# Mutating a minibinder against a leafhopper peptidoglycan recognition protein

The target was peptidoglycan recognition protein 4-like isoform X1 from *Macrosteles quadrilineatus*, possibly a single domain of it.

Target sequence: MNKEIPPEELNELKTPTVEYTVVSRAGWGAQESKSSLKPLKHPIKNILMAFNTNVEDCTTKDECKERMRQLQQMHLDKGLPDMHYNFTVGGDGNIYEGRGWNYQPEPFKENSQFDETSICVGVLGDSNDPDPENPFPPLIHALYLANYGVEQKFMEDPYEFAEDEQKFDS

Starting binder, 68 residues: MSQEEIKEFFKILFEFLKEISKMSREELEKLLEIVEKEIEKAEKEGETEFQLMVLYVQRKILEDALKR

This is the structural model for those sequences.
Amino acid sequence: MNKEIPPEELNELKTPTVEYTVVSRAGWGAQESKSSLKPLKHPIKNILMAFNTNVEDCTTKDECKERMRQLQQMHLDKGLPDMHYNFTVGGDGNIYEGRGWNYQPEPFKENSQFDETSICVGVLGDSNDPDPENPFPPLIHALYLANYGVEQKFMEDPYEFAEDEQKFDS
Amino acid sequence: MSQEEIKEFFKILFEFLKEISKMSREELEKLLEIVEKEIEKAEKEGETEFQLMVLYVQRKILEDALKR
């Protein structure tokens, strides 16, 4: 019998050197997916980053949780079964669980090669150009997430990185 | 950032993370000092945004590692 980890206790994803936090679906108050999501087979070959998720920037955990709920609702309103992203990274330095490691994001119309081989990581907010003097925490935390994925054998080593330019016209 | 820059960024920093995982605290402190000096030089010389971003992220990673 499996004992589930408490939602807000999903928990420090540790690398050999650094620690960071993933806020689970229950931790930010996710709605259940509205229909079945397609499974994503491992190993994952690509991480696609979206640098604008069309919600306001957030700088605290409470704000970023609210942005996650808003983002999910926006995608549900467009007819998606759940938010598009497998994970998001917030301006508060936390990683937020979307579809997770085991389900496909929405299909990539112009690059169908990504459909079954990729996760999408969205940066919460609408003004997320990297600032060289103030390294953008989401890029760092996306790196930490990918490193964990390789260590757990969810992702292949080496993996590819690209920008998610997906437009949602549901 | 271009897709090539994003790929190169993650390649550089993924390898950096692997290398520092082998380092002692003393080695991490010395590397942080080196990175800080490289940042100062790069800012003075007007290096590219990509080069500066890599250095700033390296500094942040080292700072995180030293908080352990």

The site comprised a target helix spanning L139 to V150, a strand bearing F161, and loops around T17, P132 and D157. The binder faced it with helices 1 and 3. All structures and effects on binding were computed, not measured in a laboratory. Each trial mutated the best design so far, called the parent.

## Trial 1: A65D and R68L

The predicted binding outlook for A65D with R68L was neutral. In helix 3, A65 had rested on target T17, which aspartate only grazed. Leucine lost the terminal arginine's contact with T17 and hydrogen bond to the target's P16 backbone, so these seemed dispensable. The parent was retained.

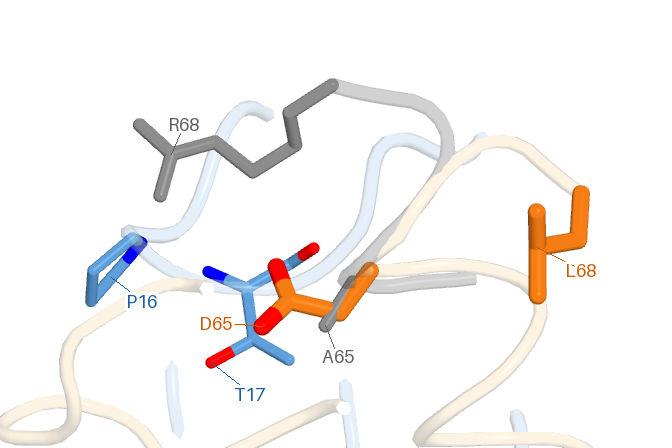
A65D and R68L near target P16 and T17, with old side chains gray, new ones orange and target residues blue. In every panel, a dashed line is a polar contact in that particular model; only those that persist from model to model count as bonds in the text.

## Trial 2: M1F

Predicted affinity after M1F was essentially unchanged. The N-terminal methionine had no stable partner, and phenylalanine merely brushed target E163, apparently burying little surface. It was not kept.

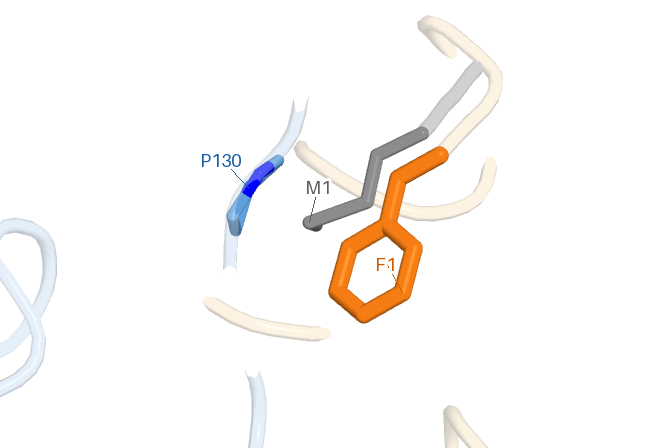
M1F with target P130.

## Trial 3: F10M and E26K

With F10M and E26K included, the binder was expected to outbind the parent. In helix 1, methionine retained target L143 and F161 and exchanged A142 for L139 as the pose shifted. Its flexible chain may have suited this hydrophobic patch, although E26K, away from the interface in helix 2, could also have contributed. Both were carried forward.

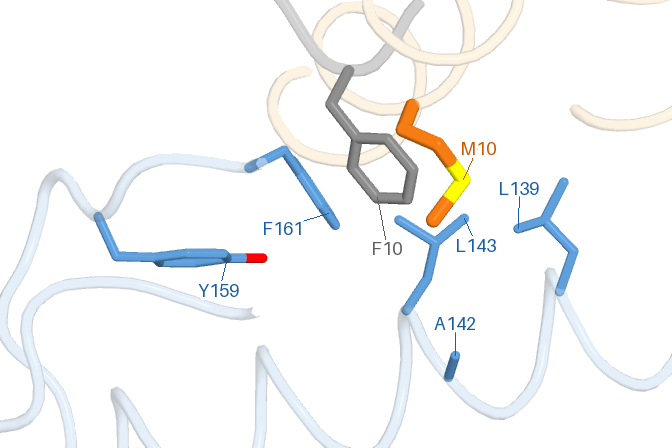
F10M among target L139, A142, L143 and F161.

## Trial 4: Q3H

Should the binder carry Q3H, its affinity was predicted to hold steady. Glutamine in helix 1 had lain against target E163; histidine added a hydrogen bond to it and reached F51. Binder D64 meanwhile lost its packing against target Y144, perhaps offsetting this. The parent stood.

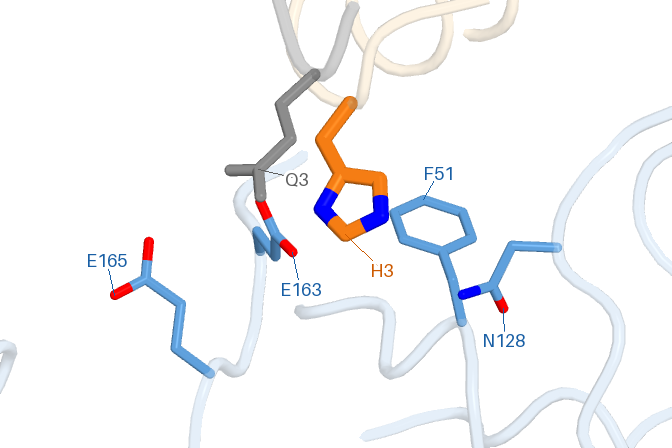
Q3H near target F51, E163 and E165.

## Trial 5: L28Y

For L28Y, the computed outlook was negative. Neither side chain at this helix 2 position engaged the target, so contacts did not explain the result. The pose shifted, possibly because the larger ring disturbed the binder's fold. Leucine stayed.

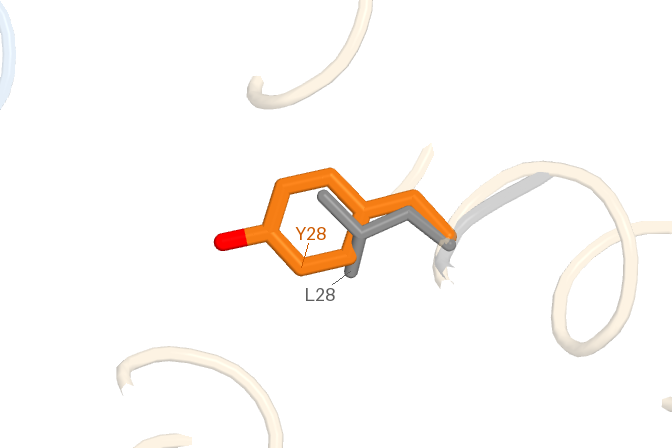
L28Y, with no target residue close enough to draw.

## Trial 6: E49V

Modelled affinity after E49V was reduced. The slight contact of this helix 3 glutamate with target P132 disappeared, and the pose shifted. Valine's poorer helix propensity may have mattered more than that small loss. The mutation was dropped.

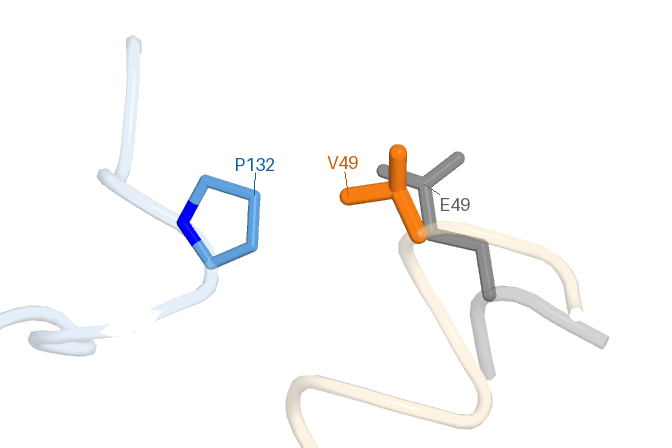
E49V near target P132.

## Trial 7: F14H

A binder containing F14H was predicted to track the parent closely. The helix 1 phenylalanine had lain against target N147 and Y159. Histidine kept Y159 and hydrogen-bonded to D157, plausibly trading packing for a polar contact. Phenylalanine was retained.

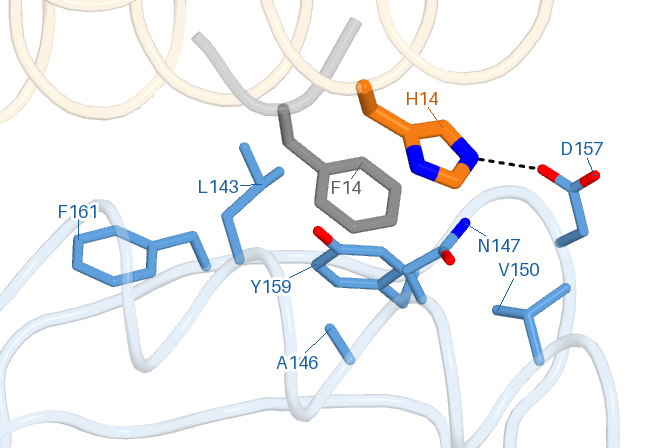
F14H among target N147, D157 and Y159.

## Trial 8: L17Y and I61A

With L17Y and I61A, affinity was expected to fall sharply. L17 in helix 1 had nestled against target Y144 and N147, while I61 in helix 3 skimmed I140 and Y144. The variant could not be placed reliably, so crowding by tyrosine and a cavity left by alanine remained conjectures. Both were discarded.

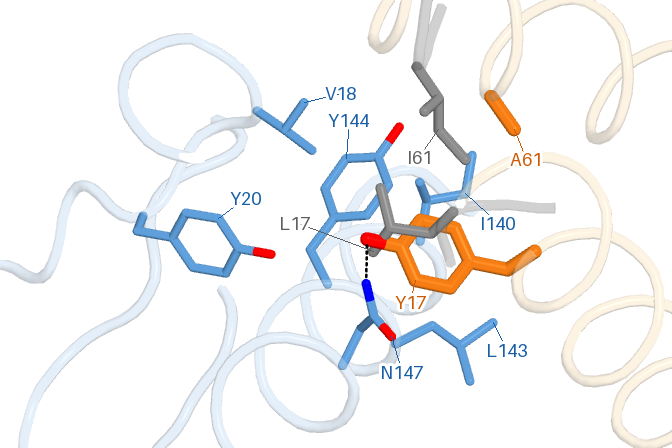
L17Y and I61A near target I140, Y144 and N147.

## Trial 9: I6M, L13N, M53N and R68Q

The predicted outlook for I6M, L13N, M53N and R68Q together was strongly positive. In helix 1, M6 added target A162 to isoleucine's contact with F51, while N13 loosened leucine's hold on L143. Position 53 in helix 3 moved from target P132 to F136. Q68 settled along target T17, V18 and E19, a stretch arginine had scarcely reached.

In the shifted pose, binder M1, Q3 and K7 also gained contacts. Better seating at both ends may have explained the gain, but no mutation was isolated. This design became the parent.

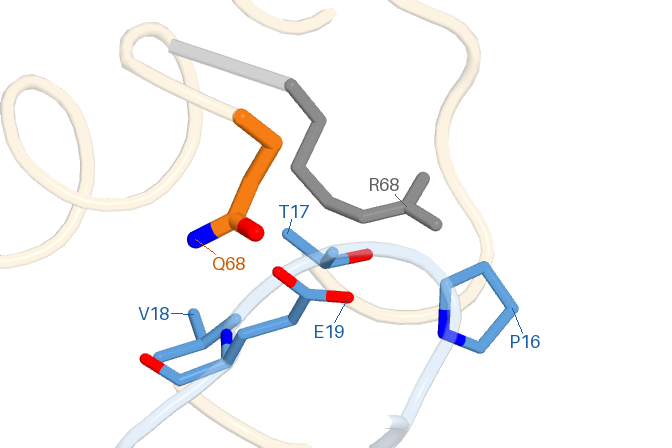
R68Q beside target P16, T17, V18 and E19.

## Trial 10: M6V, F9I, S21H and Q68N

Computed affinity after M6V, F9I, S21H and Q68N was greatly reduced. V6 lost target F51 and A162, and I9 lost the ring's contacts with F136 and L139, suggesting that shorter, branched side chains could not span the gap. H21, like serine, made only glancing contacts. N68 replaced glutamine's packing with a hydrogen bond to the target's T17 backbone. None was kept.

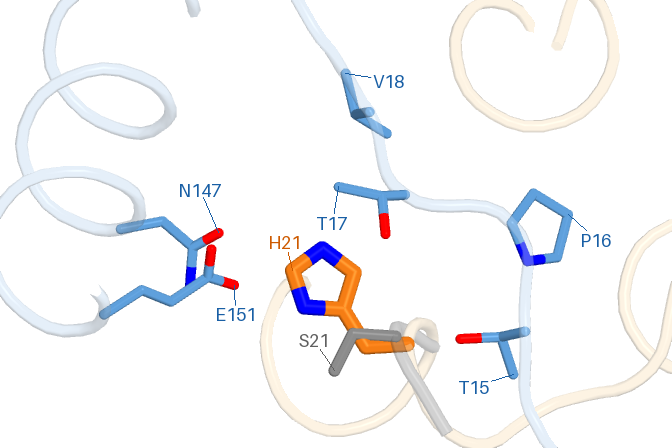
S21H near target P16, N147 and E151.

## Trial 11: D64N

With D64N, the binder was predicted to underperform the parent by a wide margin. Asparagine kept this helix 3 position's hydrogen bond to target Y144, but both it and binder I61 ceased packing against the ring. A charged carboxylate may have accepted the tyrosine's hydrogen bond more strongly than a neutral amide. Aspartate stayed.

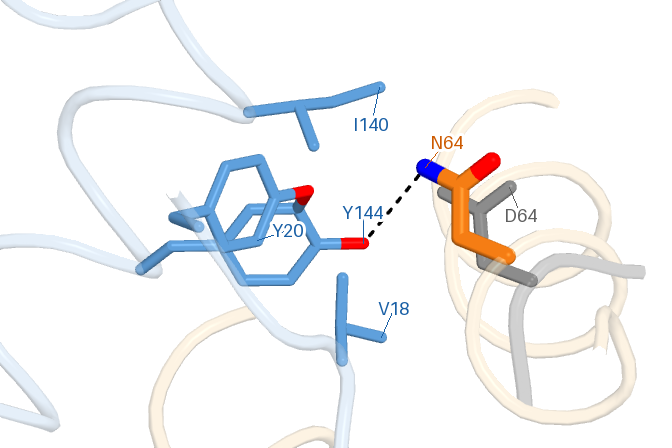
D64N near target V18 and Y144.

## Trial 12: F14V

Should the binder carry F14V, its affinity was expected to drop steeply. Phenylalanine now filled a pocket formed by target L143, A146, N147, D157 and P158. Valine only grazed L143, Y159 and F161, and binder K7 lost its salt bridge to target E160. Since histidine had been tolerated earlier, ring size and shape probably mattered. Valine was rejected.

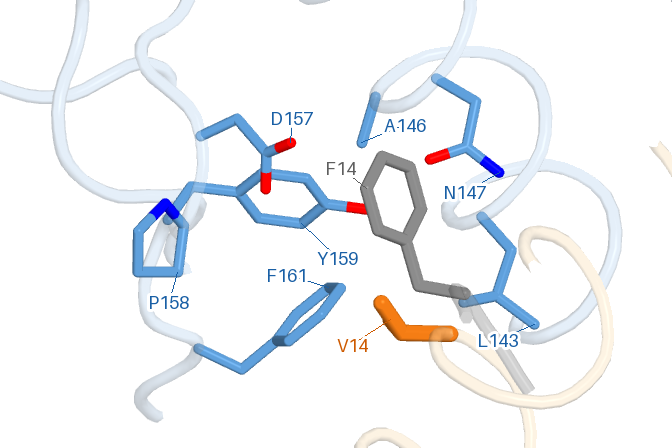
F14V among target L143, A146, N147, D157 and P158.

## Trial 13: Q3E, M6I, F14H and N53F

For Q3E, M6I, F14H and N53F combined, the modelled outlook was strongly negative. E3 kept the hydrogen bond to the target's E163 backbone but brought like charges together. H14 bonded to target D157 while relinquishing L143, A146, N147 and P158. I6 exchanged target A162 for L139 and F161, and F53 added P135 and L139. Repulsion and an underfilled pocket were plausible causes, though inseparable here. The parent stood.

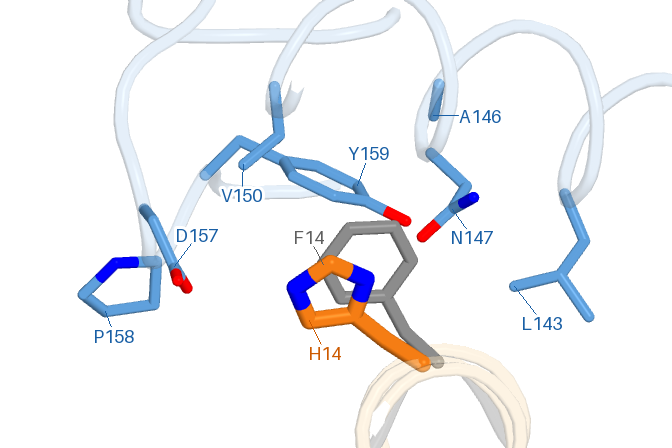
F14H near target L143, V150, D157 and Y159.

## Trial 14: L62T

Predicted affinity after L62T was improved. Neither residue at this helix 3 position had a stable target contact, so the effect was presumably indirect. Binder Y56 gained target P132 and P135, and binder F14 gained F161, although Q3 lost its backbone hydrogen bond and M6 left target F51. The mutation was carried forward.

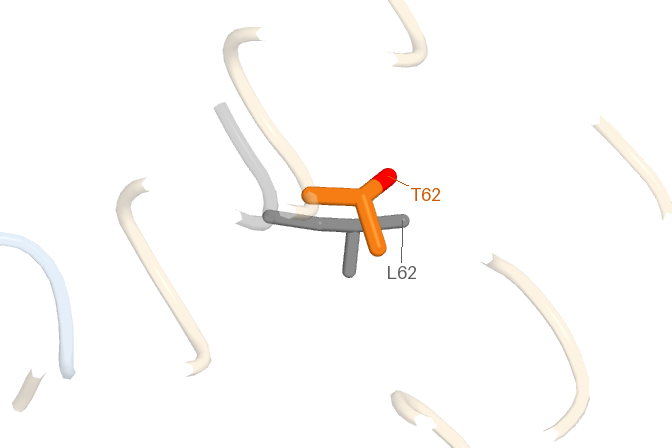
L62T, with no target residue close enough to draw.

## Trial 15: F14M and L17D

A binder containing F14M and L17D was expected to fall far short of the parent. F14 had occupied its pocket, with L17 alongside on target L143, Y144 and N147. No dependable pose emerged. Removing the ring or placing charge against a largely nonpolar surface could each have been costly, and both were dropped.

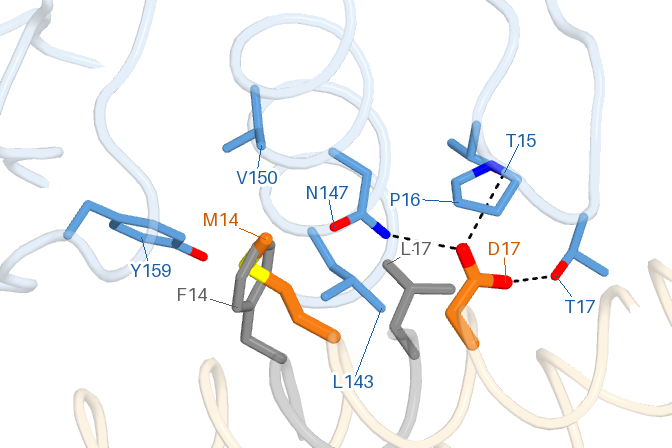
F14M and L17D near target L143, N147 and Y159.

## Trial 16: K18H and D64L

With K18H and D64L, affinity was predicted to decline greatly. K18 in helix 1 had formed a salt bridge with target D157, and D64 a hydrogen bond with Y144. The variant's placement was uncertain, but mostly neutral histidine would replace lysine poorly, and leucine's side chain cannot hydrogen-bond. Neither was kept.

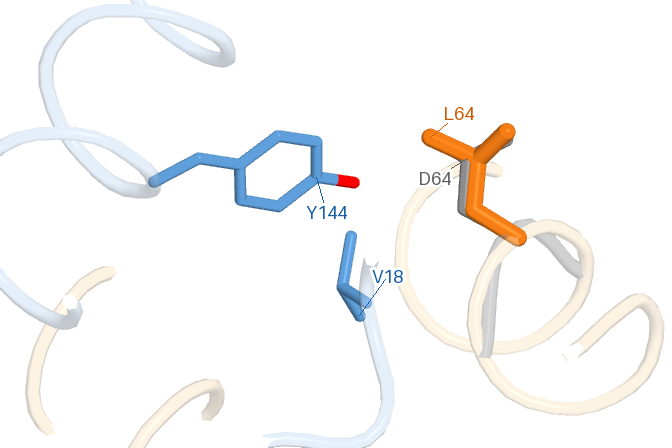
D64L near target V18 and Y144.

## Trial 17: S21L and K67S

The computed outlook for S21L with K67S was negative. In helix 1, leucine reached target T17, whereas serine had only skirted T15 and N147. Position 67 in helix 3 engaged nothing either way. Binder M1 and Q3 lost packing, hinting that added bulk unsettled the far end of helix 1. The parent remained.

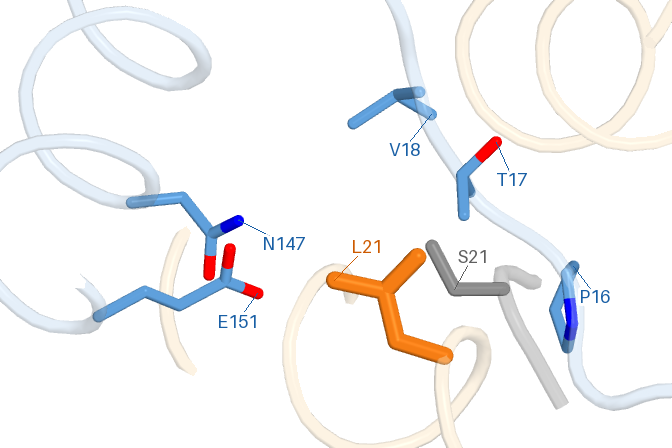
S21L near target P16, T17 and N147.

## Trial 18: N13Q and Y56E

Modelled affinity after N13Q and Y56E was much lower. Glutamine sat more firmly on target L143 than asparagine had, but binder F14 lost L143 and A146. In helix 3, E56 gave up tyrosine's packing against target P132 and P135, only brushing the latter. Aromatic rings stack well on proline, which suggested one cause. Both were discarded.

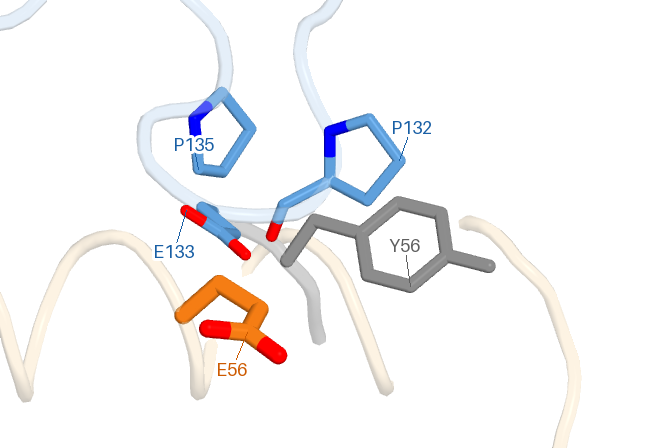
Y56E near target P132, E133 and P135.

## What the target asked of a binder

The best design came from trial 14 and carried I6M, F10M, L13N, E26K, M53N, L62T and R68Q. It had a confidently modelled interface and was predicted to bind far better than the starting binder.

Final sequence: MSQEEMKEFMKINFEFLKEISKMSRKELEKLLEIVEKEIEKAEKEGETEFQLNVLYVQRKITEDALKQ

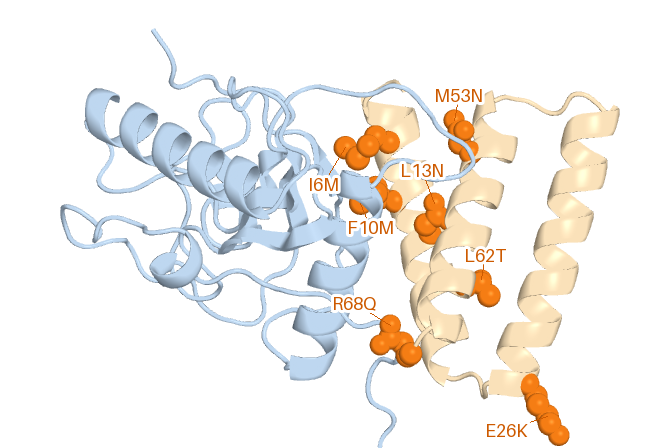
The final complex, with the target pale blue, the binder pale orange and side chains differing from the start as orange spheres.

The predictions favored a hydrophobic face on binder helix 1: F9 against target F136 and L139, M10 against L139, L143 and F161, a ring at position 14 beside L143 and A146, and L17 against Y144. Binder K18 supplied a positive charge to target D157. On helix 3, they favored aspartate at position 64 for target Y144 and an aromatic residue at 56 for the prolines, with M6 and Q68 extending the interface at either end. Only the preferences at 14 and 64 rested on mutations tested alone.

The predictions argued against shrinking binder F14 to valine or neutralizing D64 and, less certainly, against bulk at 21, charge at 17 or an acid facing target E163. Positions with little or no target contact also needed care, since L28Y and E49V lowered predicted affinity while L62T raised it.